# Designing a minibinder for dynein assembly factor 5

A tryptophan, with its broad indole ring, is the landmark of this largely helical site on axonemal dynein assembly factor 5 from Ascaridoidea.

Target sequence: MSELNIKTVTEWKALSSESLQNVLEKMTKELANKFSFSDVDVDTRKELSNLFSEYFCESSPALRRIIICCVRILARDSRHIEQLLSEKLSKYIIRSALLSDDDFPFDWDVLIEAEMCLINALFNCSSMREIFQ

Starting 94-residue minibinder: MSVKDLRKDVKEFKGTGEEVKEILELFIEIEDALDELVEISKGSGNKKKFKKAREKLKKVIAKLIKAIKNSSDPDEILDQAKKLRKRRKKRRRR

Structure prediction before any mutation:
């Protein structure tokens, strides 16, 4: 079982897109029924946000979907969620849900994951609500 | 697990306030719109139906954000809404 901490996220930054997809798929399965993430500190959330934002636009639909899935799961807990949901990552999620004016690649699995993530974010993250205006 | 089940729970907890009720009903409308998008994704995907469902979702999200901003205590209202939503056995997967 991998721990979600700053050391782990730092190691993930060195991974290929395929390797990152694999570790995120494993982690989301392990966290599928977890709703509290107080053990994930602020620095880890910031680094994770940076990592996800860097991969997002150039990634395959499969990697985008699993990135969004990870954010959706973490967004179940409002504590420090704004450290994960940076303005940049939030806008990518909104564009994946096709709720902005910007064009973005269409994929059904990415879209549905983005819609589910958005629901959690709207409940738990005031900065996400501000982006919508 | 349905949006109908959420609506029944909102009615049972109505004593918490009209602002909480409004916010929860808007989230129920968002869940309805998401369910519609999921059903479109399962079919052969009608472009007109998809565009209509997305426009409906955008409108309900805008209403929710306005209702939250206009509420007397947005953080408290949202906390109460989350507690009611969490008490539903069907809500934990999103």

All structures here are computer models, and the effects on binding are predicted from their interfaces, not measured. Each variant edits the parent sequence, the best binder so far.

## Variant 1

What do L34K and L37M in helix 2 do alongside I61R in helix 3?

Predicted affinity is lower, so the starting sequence remains the parent. Two hydrophobic side chains become charged, but neither binder is placed reliably on the target, so contacts cannot explain the result.

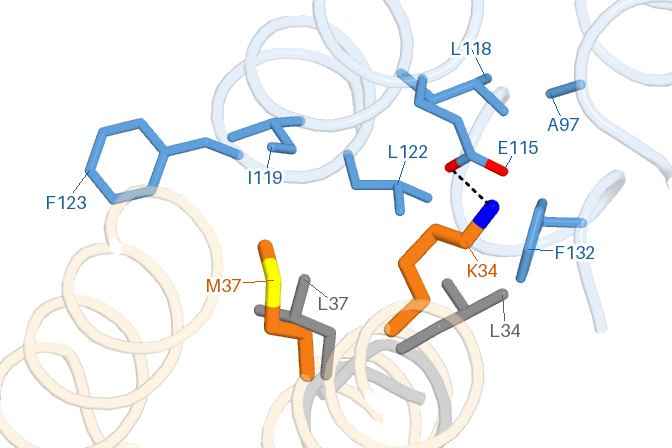
L34K and L37M near target E115, L118 and I119, with old side chains gray, new ones orange and target residues blue. Dashes in these pictures mark polar contacts in a single prediction; the text follows the consensus of the predictions, so the two can differ.

## Variant 2

How does the binder fare with K58R and K69V in helix 3, plus R85Y in helix 4?

It has lower predicted affinity, and the edits are dropped. Two positive charges disappear, but the binding position stays too uncertain to supply a reason.

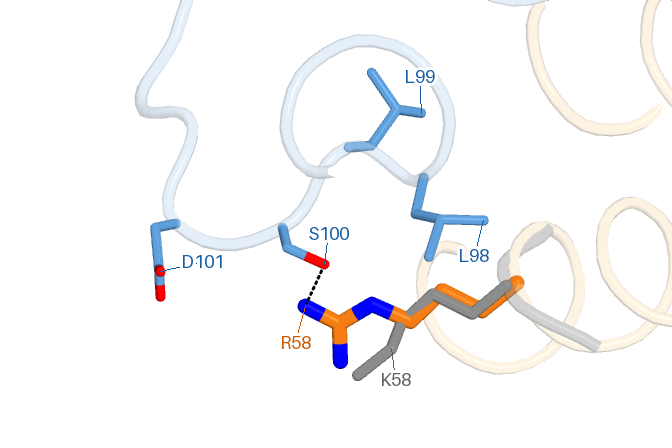
K58R beside target L98, L99, S100 and D101.

## Variant 3

What follows from L78Q alone, in helix 4?

Predicted affinity is lower, and the parent sequence stands. A polar amide replaces a hydrocarbon, with no dependable contacts to compare.

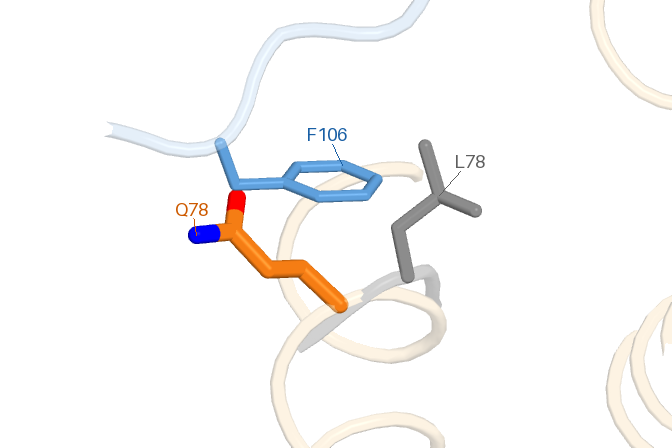
L78Q with target F106.

## Variant 4

What happens when helix 3 takes R54N and I65V?

Predicted affinity is higher, and both edits carry forward. The previously unplaced binder now docks convincingly: N54 grazes target L111 and E115, while V65 rests against target L122 and F132. Smaller side chains may let the helix approach more closely, though neither edit is tested alone.

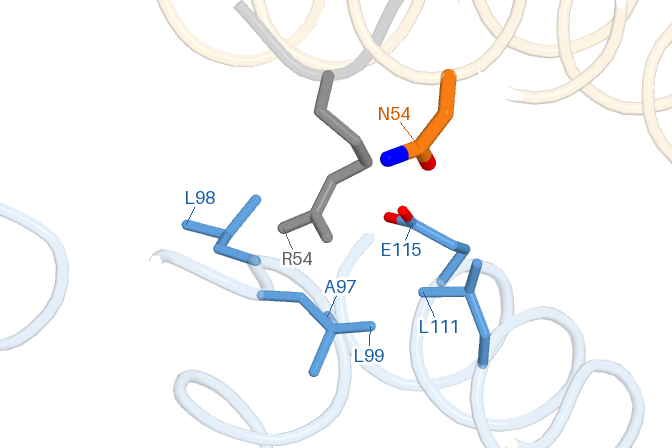
R54N among target L98, L99, L111 and E115.

## Variant 5

What is the effect of I23Y and L34N in helix 2, with F50T in helix 3?

Predicted affinity is far lower, and the edits are discarded. In the parent sequence, I23 brushes target F123, L34 meets target E115 and F50 lies against target W108. The variant has no dependable placement, perhaps because small polar residues replace two hydrophobic supports.

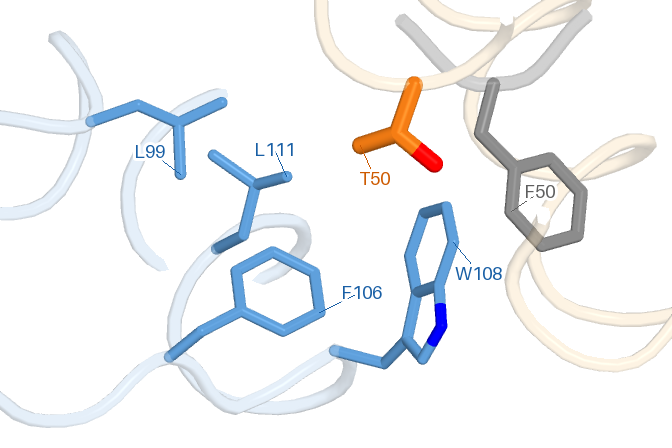
F50T near target L99, W108 and L111.

## Variant 6

How do V38A in helix 2 and I68L in helix 3 fare?

They give much lower predicted affinity and are left behind. V38 contacts target I112 and I68 contacts target R129, but the edited binder no longer docks reliably. Alanine may leave a gap beside I112, although the two edits cannot be separated here.

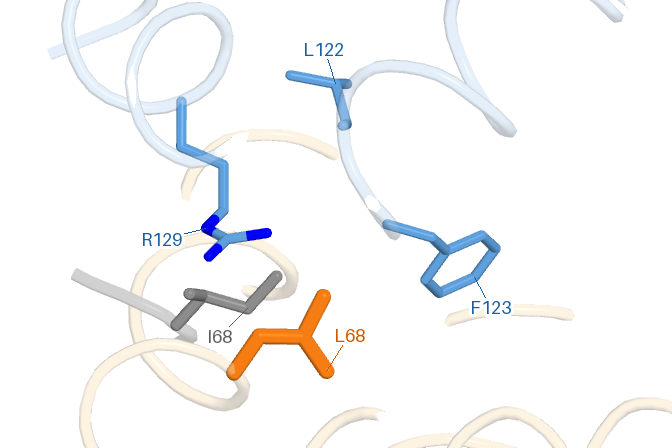
I68L beside target L122, F123 and R129.

## Variant 7

What comes of N54R and I68T in helix 3, with R94Q in the tail?

Predicted affinity is sharply lower, so the parent sequence stays. The binder's placement becomes uncertain, obscuring N54's light contact with target L111 and E115, I68's with target R129, and R94's with target M116 and R72. Restored bulk at 54 is one possible cause, and lost hydrophobicity at 68 another.

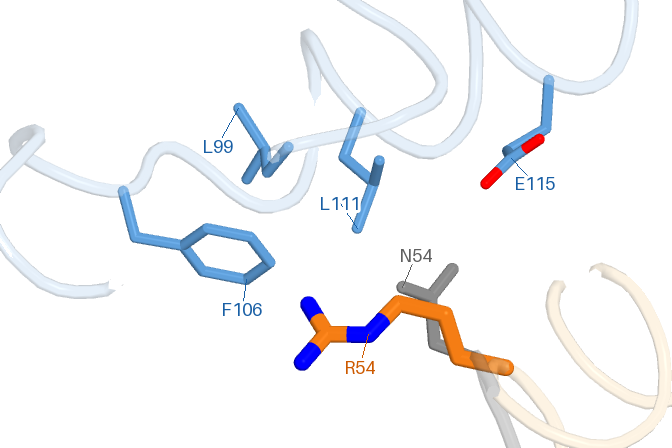
N54R near target L99, L111 and E115.

## Variant 8

What do F27L, K58V and L78K, in helices 2, 3 and 4 respectively, do together?

The result is far lower predicted affinity, and none is kept. Beforehand, F27 lies against target I119, L78 against target F123, and K58 against target L98 with a hydrogen bond to the L99 backbone. Valine's side chain cannot make such a bond, but with no reliable docking left, the cause is unresolved.

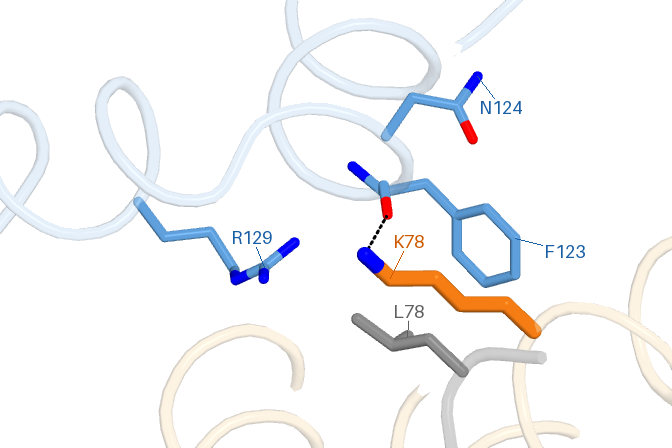
L78K beside target F123, N124 and R129.

## Variant 9

How does L57H in helix 3 affect the binder?

Predicted affinity is far lower, and leucine stays. L57 nestles against target E115, whereas the histidine variant finds no trustworthy position. A flat, polar ring probably fits this space poorly, even beside an acidic residue.

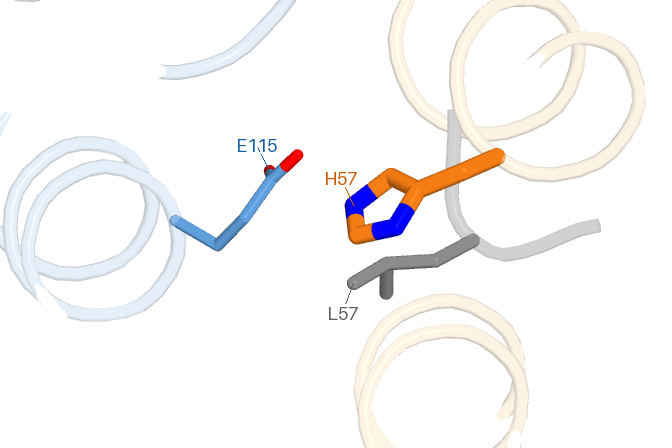
L57H beside target E115.

## Variant 10

What happens with F27R in helix 2, K69E in helix 3 and L78Q in helix 4?

Predicted affinity is much higher, making this the parent sequence. R27 retains phenylalanine's contact with target I119, reaches F123 and hydrogen-bonds to N120; arginine offers both a hydrocarbon stem and a polar tip. Position 69 leaves target Q133 for a salt bridge with R129. Q78 stays against target F123 and adds a hydrogen bond to its backbone, while binder K82 loses one to target N124.

The new polar pairings plausibly help together. L78Q alone lowered predicted affinity in the starting sequence, so its effect may depend on context.

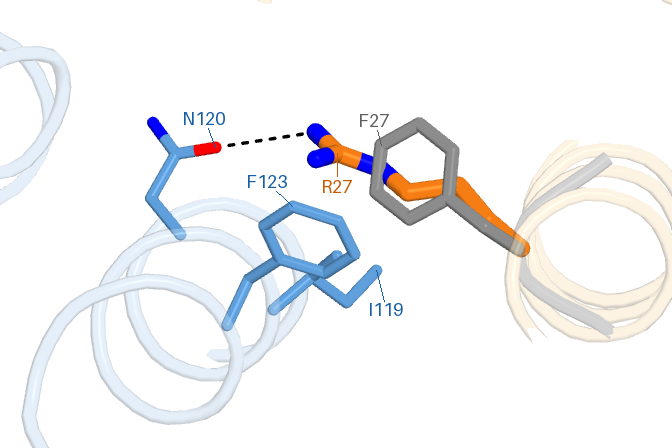
F27R with target I119, N120 and F123.

## Variant 11

What does L37I in helix 2 change?

It yields higher predicted affinity and is retained. Light contact shifts from target W108 and E115 to I112 and E115, and binder N54 loses a hydrogen bond to the target L99 backbone. The contacts do not readily explain the gain.

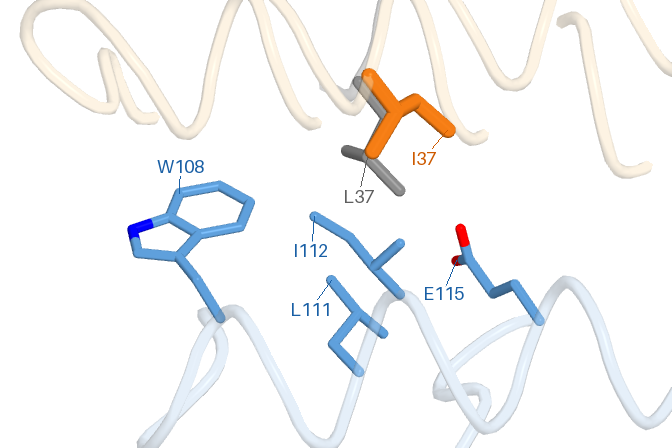
L37I among target W108, L111, I112 and E115.

## Variant 12

How do I30A and S41K in helix 2 combine with A81G in helix 4?

Predicted affinity is higher, and all three carry forward. A30 still meets target I119, while G81 has only slight contact with target F123, less than alanine has. K41 keeps serine's contact with target W108, extends to I112 and forms a salt bridge with D109. Lysine's reach and charge suit that patch, but contacts also shift elsewhere, so credit is uncertain.

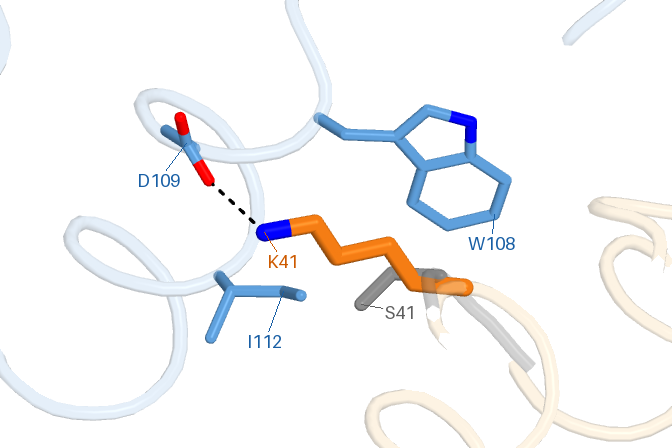
S41K with target W108, D109 and I112.

## Variant 13

What is the effect of I61L in helix 3?

Predicted affinity is about the same, and the parent sequence stands. Leucine keeps isoleucine's contact with target F132 and adds L118 and L122. Meanwhile, the backbone of binder R94 loses hydrogen bonds to target R72 and N120, possibly offsetting the extra packing.

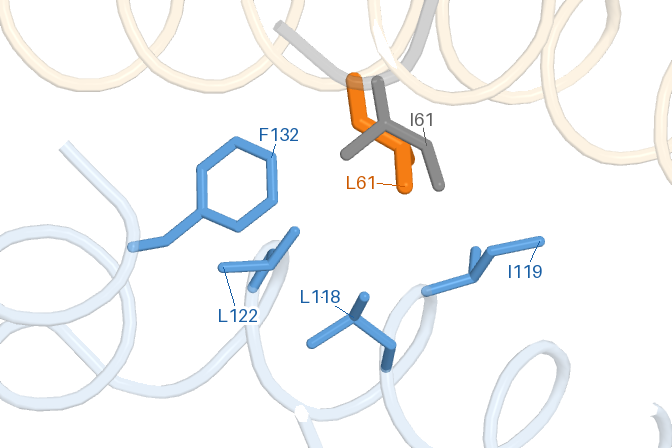
I61L among target L118, L122 and F132.

## Variant 14

What if I61L comes with I68L in helix 3 and R94Q in the tail?

Predicted affinity is again essentially unchanged, and the edits are not adopted. L61 makes the same wider contacts, and L68 preserves those with target F123 and R129. Q94 keeps a backbone hydrogen bond to target R76 but loses R72, N120 and M116 as partners. This tolerance suggests that I68L and R94Q need not have caused the losses in variants 6 and 7.

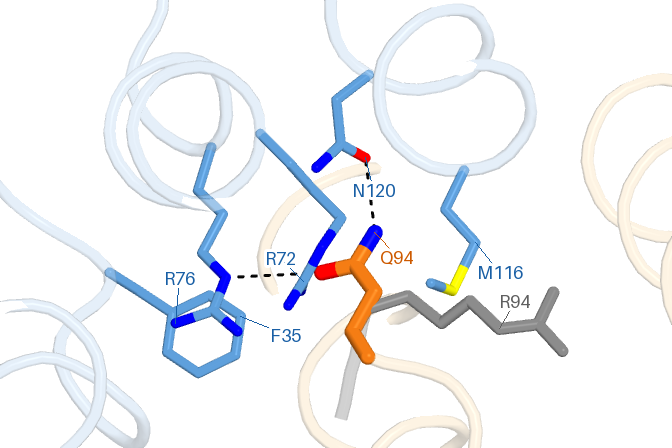
R94Q near target R72, R76, M116 and N120.

## Variant 15

What follows from L34V in helix 2 and G81F in helix 4?

The pair gives higher predicted affinity and joins the parent sequence. V34 keeps contact with target E115 but gives up M116. F81 lies firmly against target F123, which glycine only skims, and binder I37 gains contact with target W108. Aromatic packing plausibly contributes, though neither edit is isolated.

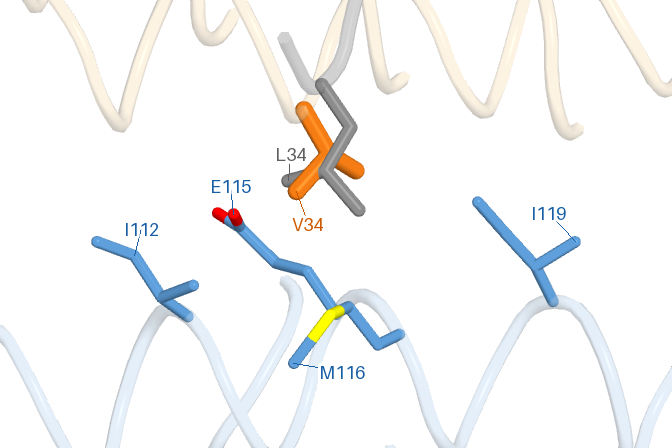
L34V near target I112, E115, M116 and I119.

## Variant 16

How does E31Y in helix 2 fare?

Predicted affinity is lower, so glutamate remains. E31 merely brushes target I119, whereas tyrosine covers M116 and I119 and hydrogen-bonds to N120. However, binder R27 loses I119 and N120, and binder V34 loses target E115. The ring seems to gain contacts at its neighbors' expense.

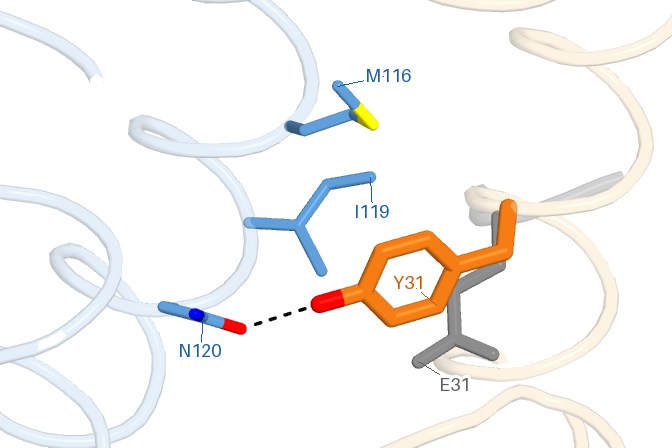
E31Y with target M116, I119 and N120.

## Variant 17

What happens when E31Y is joined by L64I and I68L in helix 3?

Predicted affinity is far lower, and the parent sequence is kept. Y31 again engages target I119 and N120, while binder R27, V34 and K41 each lose a contact. L68 still meets target F123 and R129, but I64 loses leucine's slight hold on F123. Since I68L is tolerated in variant 14, L64I may account for the deeper loss, though the backgrounds differ.

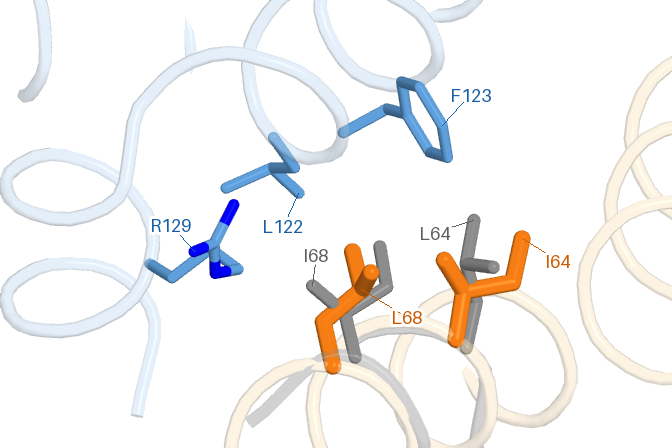
L64I and I68L near target L122, F123 and R129.

## Variant 18

What do V34K in helix 2 and R92W and R93Y in the tail do?

They lead to lower predicted affinity and are set aside. K34 moves from target E115 to M116 without forming a salt bridge. W92 makes less contact with target F35 than arginine does. Y93 keeps its backbone bonds to target R72 and R76, but trades a hydrogen bond to N33 for packing against N33 and F35. Any of these changes could contribute.

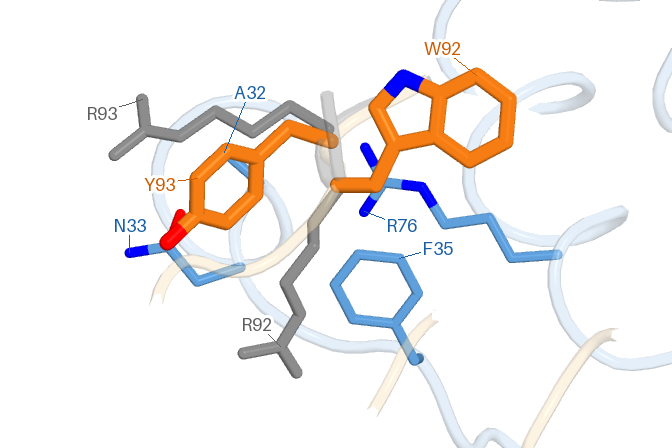
R92W and R93Y near target A32, N33, F35 and R76.

## What the target wants

The best design overall is variant 15, with far higher predicted affinity than the start and a confidently modelled interface.

Final sequence: MSVKDLRKDVKEFKGTGEEVKEILELRIEAEDAVDEIVEIKKGSGNKKKFKKANEKLKKVIAKLVKAIENSSDPDEIQDQFKKLRKRRKKRRRR

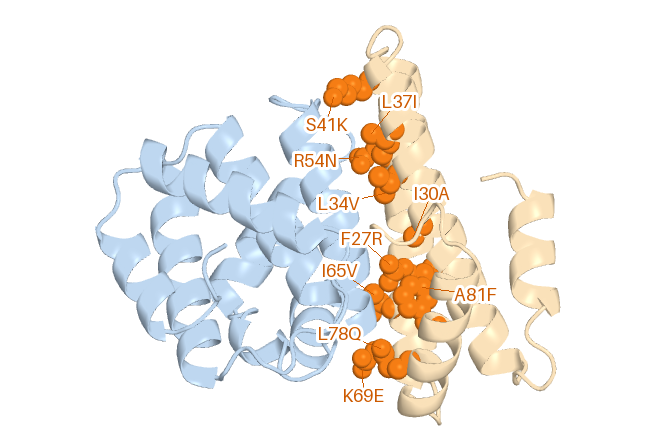
The final complex, with the target pale blue, the binder pale orange and side chains changed from the start as orange spheres.

The predictions favor hydrophobic side chains along the target's helices: binder I37, V38 and F50 around target W108, L111 and I112; binder V34 and L57 against target E115; and binder I61, V65, I68 and F81 around target L122, F123 and F132. Isoleucine is preferred to leucine at 37, while either serves at 61.

They also favor polar groups with matching partners. Binder R27 hydrogen-bonds to target N120, Q78 to target N124, and the compact N54 to the target L99 backbone. Binder K41, K58 and E69 form salt bridges with target D109, D101 and R129 respectively, and the tail's backbone engages target R72 and R76. Many of these residues arrive in groups or are never varied alone, so their individual worth is uncertain.

The clearest things to avoid are histidine at 57 and tyrosine at 31. Combined edits also counsel caution with polar residues at 34 or 50, alanine at 38 and isoleucine at 64. Added contacts do not ensure higher predicted affinity, especially when neighboring residues lose theirs.